Scientist: The target is a Streptomyces protein of the glyoxalase/bleomycin resistance protein/dioxygenase family, possibly a single domain of it, and the binder is a nanobody.

The target sequence is MARMETNRADDIGGGCGADEEVIPVLRVADAAVAVAWYARLGFVQQWEHRFEPGLPVFTEVARGRVRLFLSEHMGDARPDTLVHLRVTDLDAVAAEFGAEPEEQPWGRETELRDPDGNRLRVGSVDG

The starting nanobody is DVQLVESGGGLVQAGGSLRLSCAASGFTFSDYAMYWGRQAPGKGREWVSGIDDDDSDTAYASSVKGRFTISRDNAKNTLYLQMNNLKPEDTALYYCVKVDRIGYSRYNPPKYIYYWGQGTQVTVSS

Structure prediction before any mutation:
């Protein structure tokens, strides 16, 4: 049985209008492989969708409020996309990937490549 | 009035080669990613290969990778599939596919519209 939930904050600024966001779409060849890789960065798969059996997958991975779409569809995104990611646990991320963050004028960061060549420049929120 | 007309199918011995063509009309071919799909007897449809609008990105199902090559000629509005080292498992009706993406919503997957040609039969005998 489907359960519909509605915003119950009507007397708190009418539910504060819609929150705007940007969700990058990354080109991936194999969504299952990509999801496993992004899990090492602390992302958790939220849902996946295949429009027919045998067709490409579209999926979302999220870490806190950070959301990424991963698409096996051609034409949704180009390979080798660059995304900056600011995290609270840069040292833990760097250790997981065997990376050494480098000092930049804006803070410490390291660049990671996912299995499809997308680049994540990972820095600290407290920079 | 999207039209996708496949050709080049036929009967071939295992280990042989075929080249499929798809003549596209009714849309600006060079603006769209294109796919080959197939349907084997008694099975559902599956994608085989895809190519972006300027052929800078290609993808292949694992079952055909290394044997099939997708390409396109935007000047001729034609999509191609070179099929080498064919196996009986490749026997299927092969379709040219145009995919339109019509949008995302915050909590729903994107919507895609798939346009399929009539297909060209490939039969691989052992």
């Amino acid at each position: 049985m489907a359960r519909m939930e509605t915003n119950r904050a009507d007397d708190i600024g009418g539910g504060c209008g819609a929150d705007e966001e940007v969700i990058p779409v990354l080109r991936v060849a194999d969504a299952a492989v990509a999801v496993a890789w992004y899990a090492r960065l602390g992302f958790v798969q939220q849902w996946e969708h295949r429009f027919e059996p045998g067709l490409p997958v579209f999926t979302e991975v999220a870490r806190g409020r950070v959301r990424l779409f991963l698409s096996e569809h051609m034409g949704d995104a180009r390979p080798d996309t660059l995304v900056h990611l600011r995290v609270t646990d840069l040292d833990a991320v760097a250790a997981e990937f065997g990376a050494e963050p480098e000092e930049q004028p804006w803070g410490r960061e390291t660049e990671l490549r996912d299995p499809d060549g997308n680049r994540l420049r990972v820095g600290s929120v407290d920079g | 009035d999207v039209q996708l007309v496949e050709s080049g199918g036929g009967l071939v011995q295992a280990g042989g080669s075929l080249r499929l063509s798809c003549a596209a009309s009714g849309f600006t071919f060079s603006d769209y990613a294109m796919y080959w799909g197939r349907q084997a007897p008694g099975k559902g449809r599956e994608w085989v290969s895809g190519i972006d609008d300027d052929d800078s990105d290609t993808a292949y199902a694992s079952s055909v990778k290394g044997r099939f090559t997708i390409s396109r000629d935007n000047a001729k509005n034609t999509l191609y599939l070179q099929m080498n080292n064919l196996k009986p498992e490749d026997t299927a009706l092969y379709y040219c596919v145009k995919v339109d993406r019509i949008g995302y919503s915050r909590y729903n997957p994107p919507k895609y519209i798939y346009y399929w040609g009539q297909g060209t039969q490939v039969t691989v005998s052992s």

Numbering runs sequentially along each chain. What is the site like?

Colleague: It spans strands and loops. The target offers nonpolar side chains, including W47, F51, L55, F58, F69 and M74, alongside polar H73, acidic E52 and D76, and basic R27 and R78. All the structures and binding changes I describe are computed predictions, with no measurement behind them. Each trial is compared with the parent sequence, meaning the best design so far.

Scientist: How does A59->R + Y114->H fare?

Colleague: It scores about level with the parent sequence and is not kept. In CDR2, R59 rests against target M74 but brings its positive charge near target R27. In CDR3, H114 still meets target F51 but lacks the tyrosine's packing on target L55 and hydrogen bond to target H73. The new packing may offset those costs.

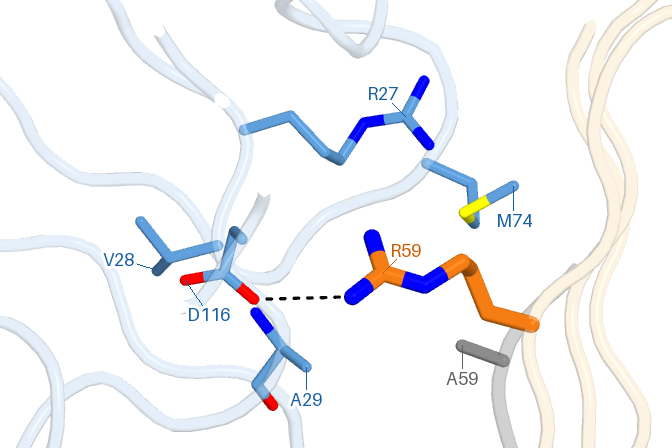
Mutation A59->R is shown with the old side chain gray, the new one orange, and target residues, including R27 and M74, blue. Only one of the repeated predictions is pictured each time, with dashes for its possible hydrogen bonds; the discussion ignores those that don't recur across predictions.

Scientist: What about Y35->H + T58->I?

Colleague: That pair scores above the parent sequence and replaces it. In CDR1, H35 stays against target M74, though without the tyrosine's hydrogen bond to its backbone. Binder position 58, in CDR2, only grazes the target before and after. The pose shifts, and these contacts alone do not explain the gain.

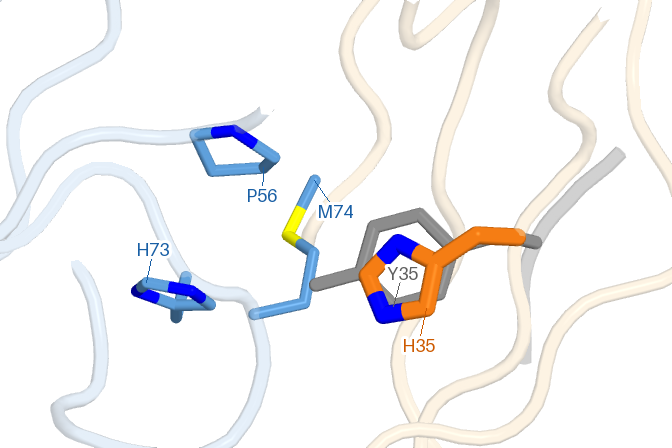
Mutation Y35->H is shown with target P56, H73 and M74.

Scientist: And V99->T + R106->W, in CDR3?

Colleague: It scores below the parent sequence and is dropped. T99 loses valine's faint contact with target H73, while W106 makes a backbone hydrogen bond to target R67 where the arginine has no stable partner. As the pose moves, binder W47 comes away from target L55 and P56, which may outweigh the new bond.

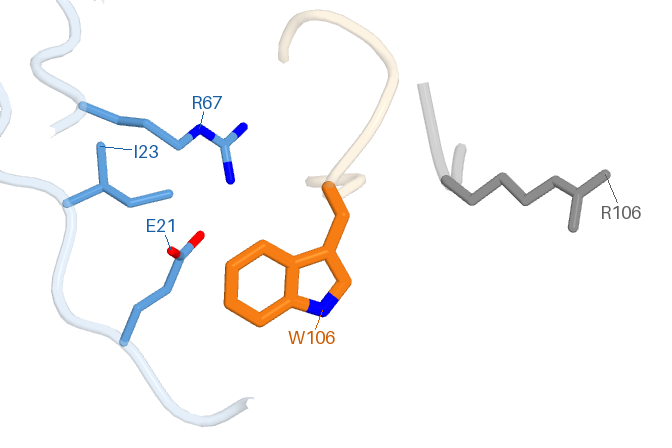
Mutation R106->W appears near target E21, I23 and R67, with the old binder laid onto the new pose.

Scientist: What does R101->Q + K111->R do?

Colleague: It scores above the parent sequence, so both CDR3 mutations carry forward. Q101 brushes target D76, as the arginine does, and also F58. Unlike the unengaged lysine, R111 lies against target A9, and binder Y104 gains packing on target F69. The added packing plausibly helps, though neither mutation can be credited alone.

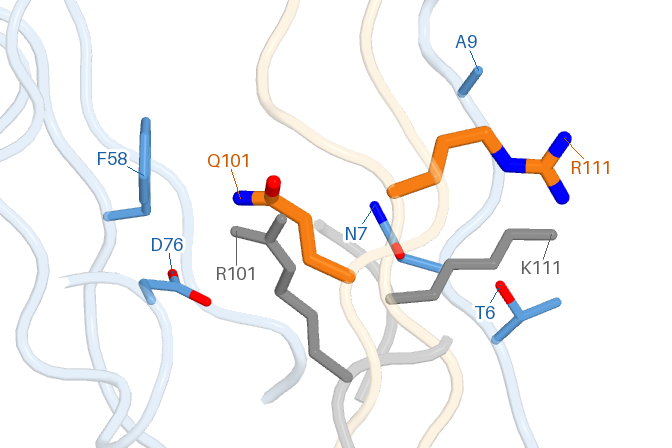
Mutations R101->Q + K111->R are shown with target residues including A9, F58 and D76.

Scientist: How about H35->Y + N108->T?

Colleague: This one scores below the parent sequence, which stays. Y35 recovers its hydrogen bond to the backbone of target M74, but T108 in CDR3 loses light contacts with target D10 and W47. The pose changes, and binder I113 leaves target M4. Both comparisons at position 35 lean toward histidine, although each involves a second mutation.

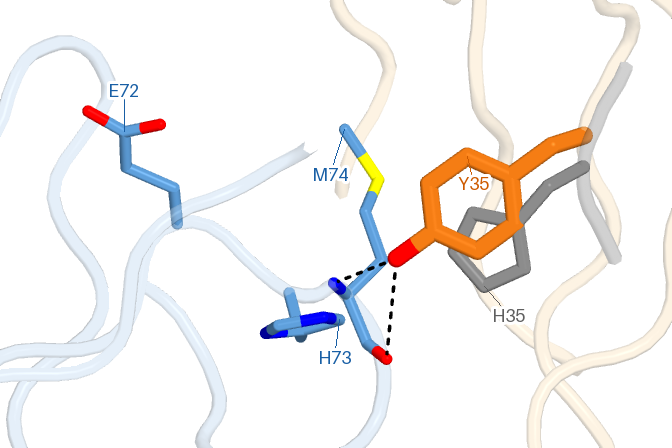
Mutation H35->Y is shown beside target E72, H73 and M74.

Scientist: What comes of V99->F + I102->W + S105->A + R111->K?

Colleague: The set scores below the parent sequence and is discarded. F99 packs more fully against target H73, but binder positions 102 and 105 remain without lasting contacts. K111 gives up target A9, and in the shifted pose binder I113 loses target M4 while binder D52 gains target M74. The losses near the target's N-terminus may be responsible.

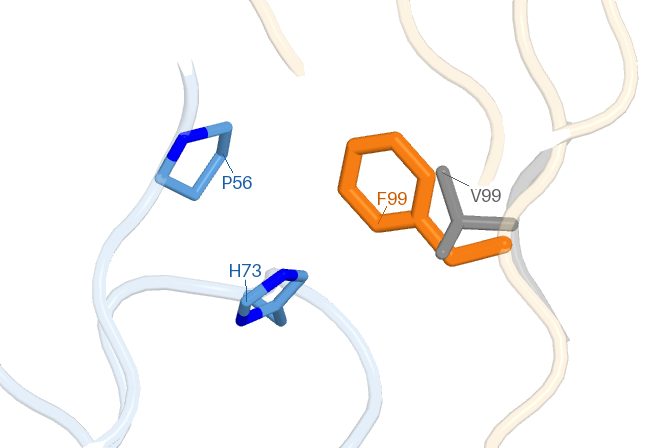
Mutation V99->F is shown with target P56 and H73.

Scientist: And D53->K + N108->T?

Colleague: It scores about the same, so the parent sequence stands. In CDR2, K53 turns a salt bridge with target R78 into a meeting of like charges. Meanwhile T108 settles against target D11, binder P110 reaches target W47, and binder R106 pairs with target E21, albeit near target R67. These gains may mask a cost from the charge reversal.

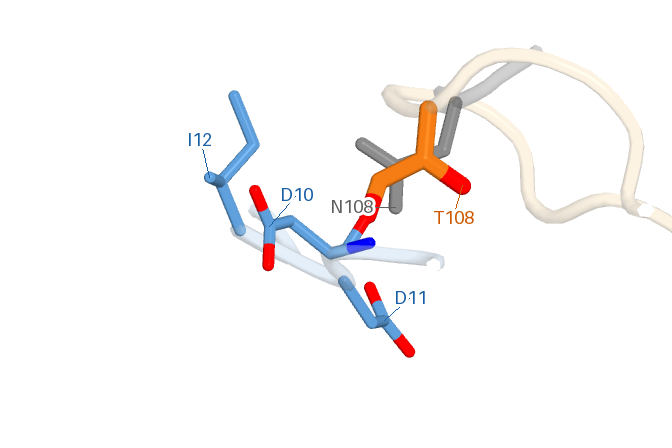
Mutation N108->T appears beside target D10, D11 and I12.

Scientist: What does S105->G do by itself?

Colleague: It scores level with the parent sequence and is not retained. Neither serine nor glycine holds a contact with the target from this CDR3 position, so removing the side chain seems to matter little.

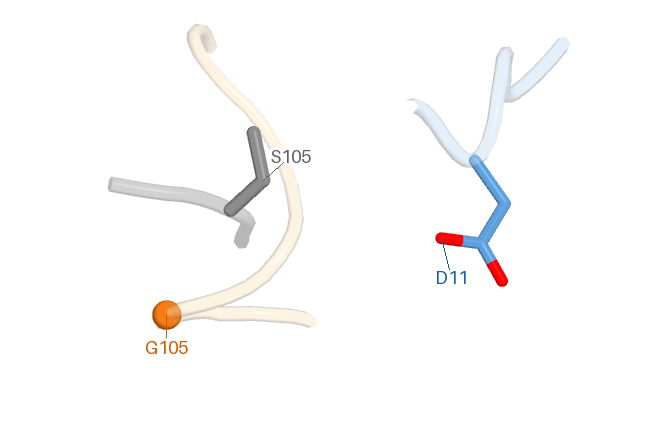
Mutation S105->G is shown with target D11.

Scientist: How does Y112->H fare?

Colleague: It scores above the parent sequence and takes its place. This CDR3 histidine keeps the tyrosine's packing on target H73 and D76 and its hydrogen bond to D76, and adds packing on target F58. The pose shifts: backbone hydrogen bonds to target T6 and N7 disappear, while binder P110 reaches target F69 and binder Y114 reaches target P56. The smaller ring, still able to hydrogen bond, probably lets the loop sit better against the aromatic patch.

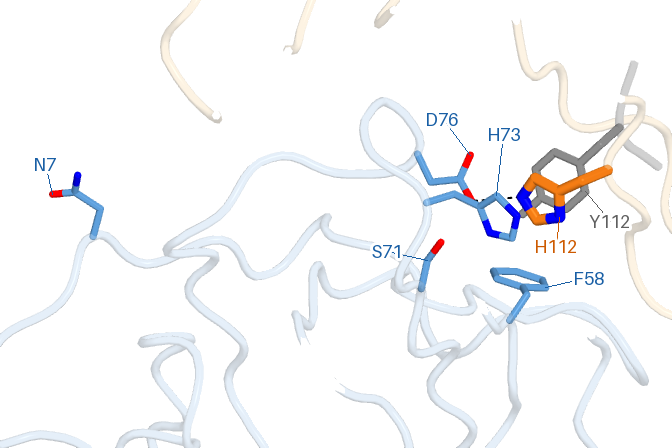
Mutation Y112->H is shown among target N7, F58, S71, H73 and D76.

Scientist: And V99->I?

Colleague: That scores about even with the parent sequence and is not adopted. Isoleucine's extra carbon turns a glancing contact with target H73 into real packing, apparently too little to matter alone.

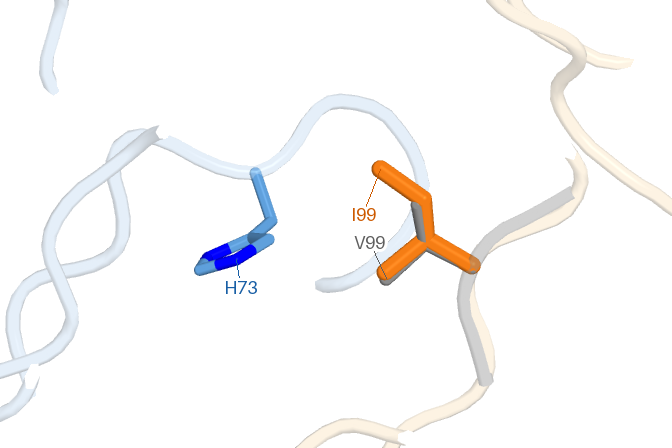
Mutation V99->I is shown next to target H73.

Scientist: What about D52->N + V99->I + Y107->D + I113->N?

Colleague: Together they score above the parent sequence, and all carry forward. In CDR2, neutral N52 gives up a salt bridge with target R78 and most of its contact with target M74. I99 again meets target H73, and binder W47 regains target L55. CDR3 positions 107 and 113 become more polar, with no persistent contact before or after. Since V99->I alone makes little difference, the other mutations presumably contribute, but the contacts do not show how.

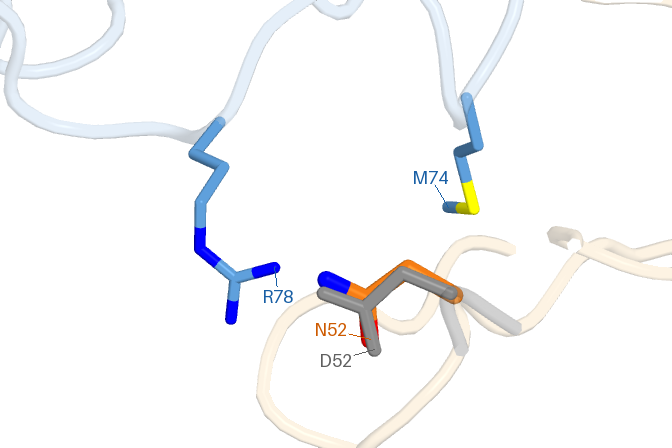
Mutation D52->N is shown with target M74 and R78.

Scientist: What happens with Q101->P + I102->V?

Colleague: The pair scores roughly level, leaving the parent sequence unchanged. By now Q101 packs against target G75 and hydrogen bonds to its backbone, whereas proline only skims it. V102 preserves isoleucine's packing on target F58 and D76 and its backbone hydrogen bond to D76. The glutamine's bond therefore looks dispensable.

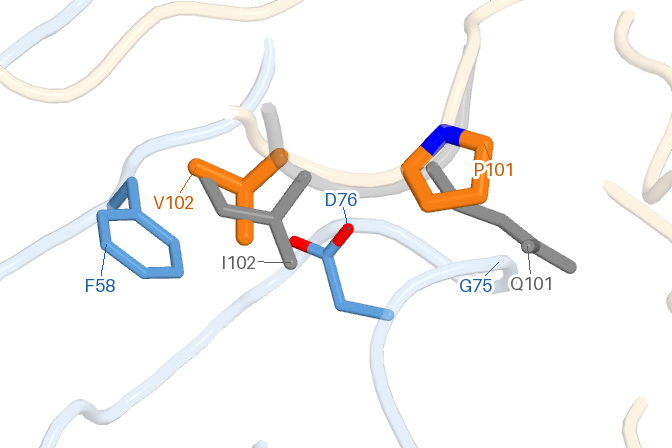
Mutations Q101->P + I102->V appear with target F58, G75 and D76.

Scientist: And G50->N + I51->V + N52->Q + D57->T, in CDR2?

Colleague: This trial scores far below the parent sequence and is dropped. N50 and Q52 both press against target M74, while position 51 stays peripheral. T57 keeps target M74 but loses aspartate's salt bridge with target R27 and packing on target P79. Binder W47 also loses target L55 and P56. The missing charge pair or crowding around the methionine could be to blame.

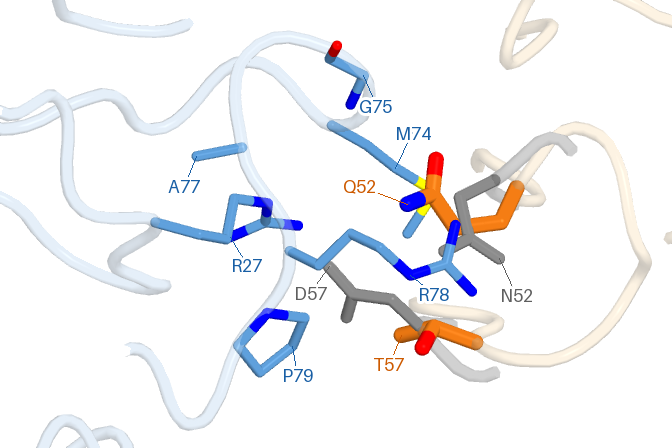
Mutations N52->Q + D57->T are shown with target residues including R27, M74, R78 and P79.

Scientist: How about G50->Y + I102->P?

Colleague: It scores below the parent sequence, and neither mutation is kept. Y50 puts a large ring against target M74 and G75. P102 retains target F58 but loses its packing and backbone hydrogen bond with target D76, consistent with proline having no amide hydrogen. Binder W47 now meets target M74 but loses target L55 and its backbone bond to target G54, suggesting that the tyrosine disturbs its neighbors.

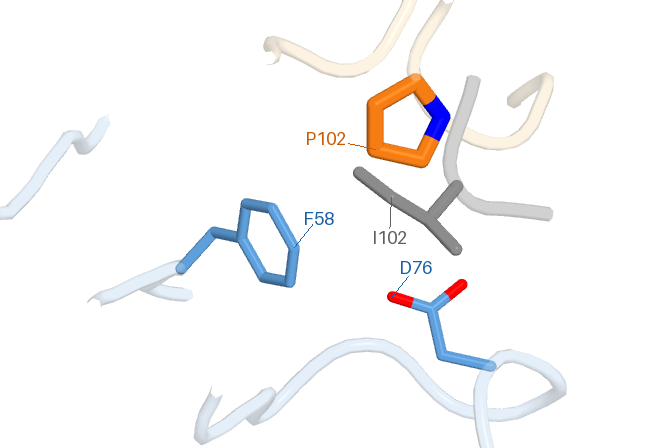
Mutation I102->P is shown beside target F58 and D76.

Scientist: What does G50->V + Y114->F give?

Colleague: A design that scores far below the parent sequence and is set aside. No reliable pose emerges, so its contacts are unknown. Phenylalanine lacks the hydroxyl with which Y114 can hydrogen bond to target H73, and valine adds bulk where glycine just reaches target M74. The earlier trial with Y114->H loses that bond yet stays level, so I suspect position 50 more.

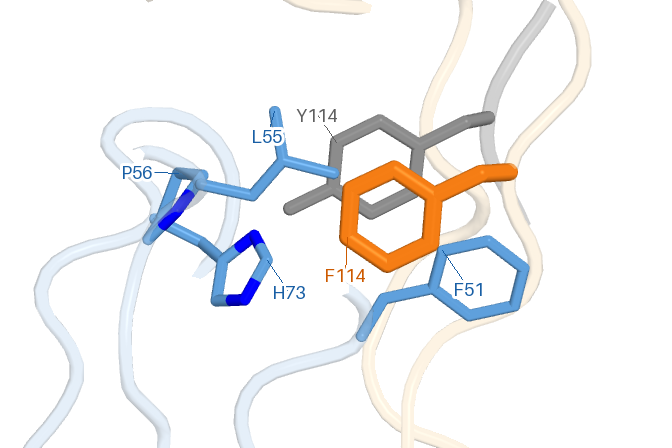
Mutation Y114->F is shown with target F51, L55, P56 and H73.

Scientist: And I102->V alone?

Colleague: It scores on a par with the parent sequence, which is retained. Valine keeps the packing on target F58 and D76 and the backbone hydrogen bond to D76, so isoleucine's extra carbon seems unnecessary.

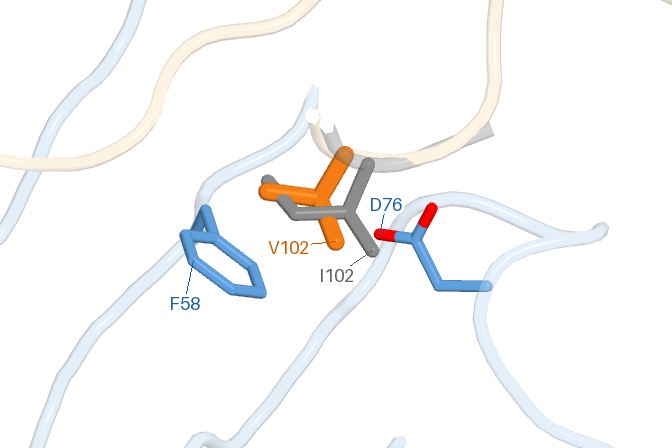
Mutation I102->V is shown beside target F58 and D76.

Scientist: Which design is best overall?

Colleague: The one carrying Y35->H + D52->N + T58->I + V99->I + R101->Q + Y107->D + K111->R + Y112->H + I113->N. It scores far above the starting nanobody, and its interface is predicted with confidence.

Its sequence is DVQLVESGGGLVQAGGSLRLSCAASGFTFSDYAMHWGRQAPGKGREWVSGINDDDSDIAYASSVKGRFTISRDNAKNTLYLQMNNLKPEDTALYYCVKIDQIGYSRDNPPRHNYYWGQGTQVTVSS

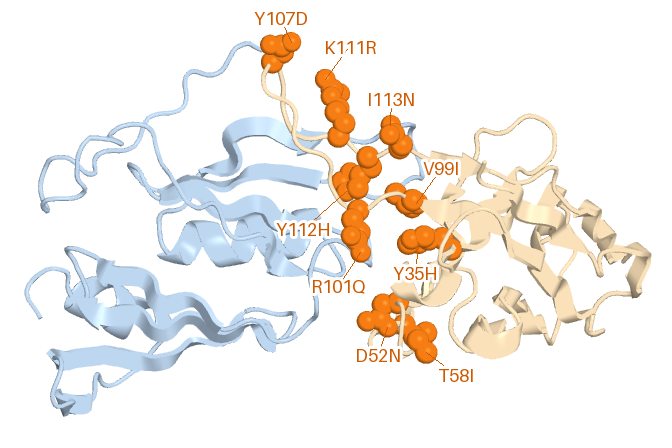
The whole final complex shows the target in pale blue and the binder in pale orange, with side chains that differ from the start as orange spheres.

Scientist: So what does this target want from a binder?

Colleague: The predictions favor a CDR3 fitted against target F58, H73 and D76. Histidine at binder 112 is the only gain traced to a single mutation. Isoleucine or valine serves at binder 102, offering both packing and a backbone hydrogen bond, while binder P109 and P110 cover target W47 and binder R111 bonds to target H49.

Around target L55, the favored design keeps aromatic binder residues W47, Y114 and W116, with framework R45 paired to target E52. Binder A33 and H35 meet target M74. In CDR2, acidic D57 pairs with target R27, and D53 and D54 with target R78, although not every salt bridge to R78 appears necessary.

The predictions lean against replacing binder G50, removing the acid at 57 or placing proline at 102, though each is seen only alongside other mutations. Every larger residue tried at binder 50 belongs to a design that scores below its parent sequence, so leaving room beside target M74 looks preferable to filling it.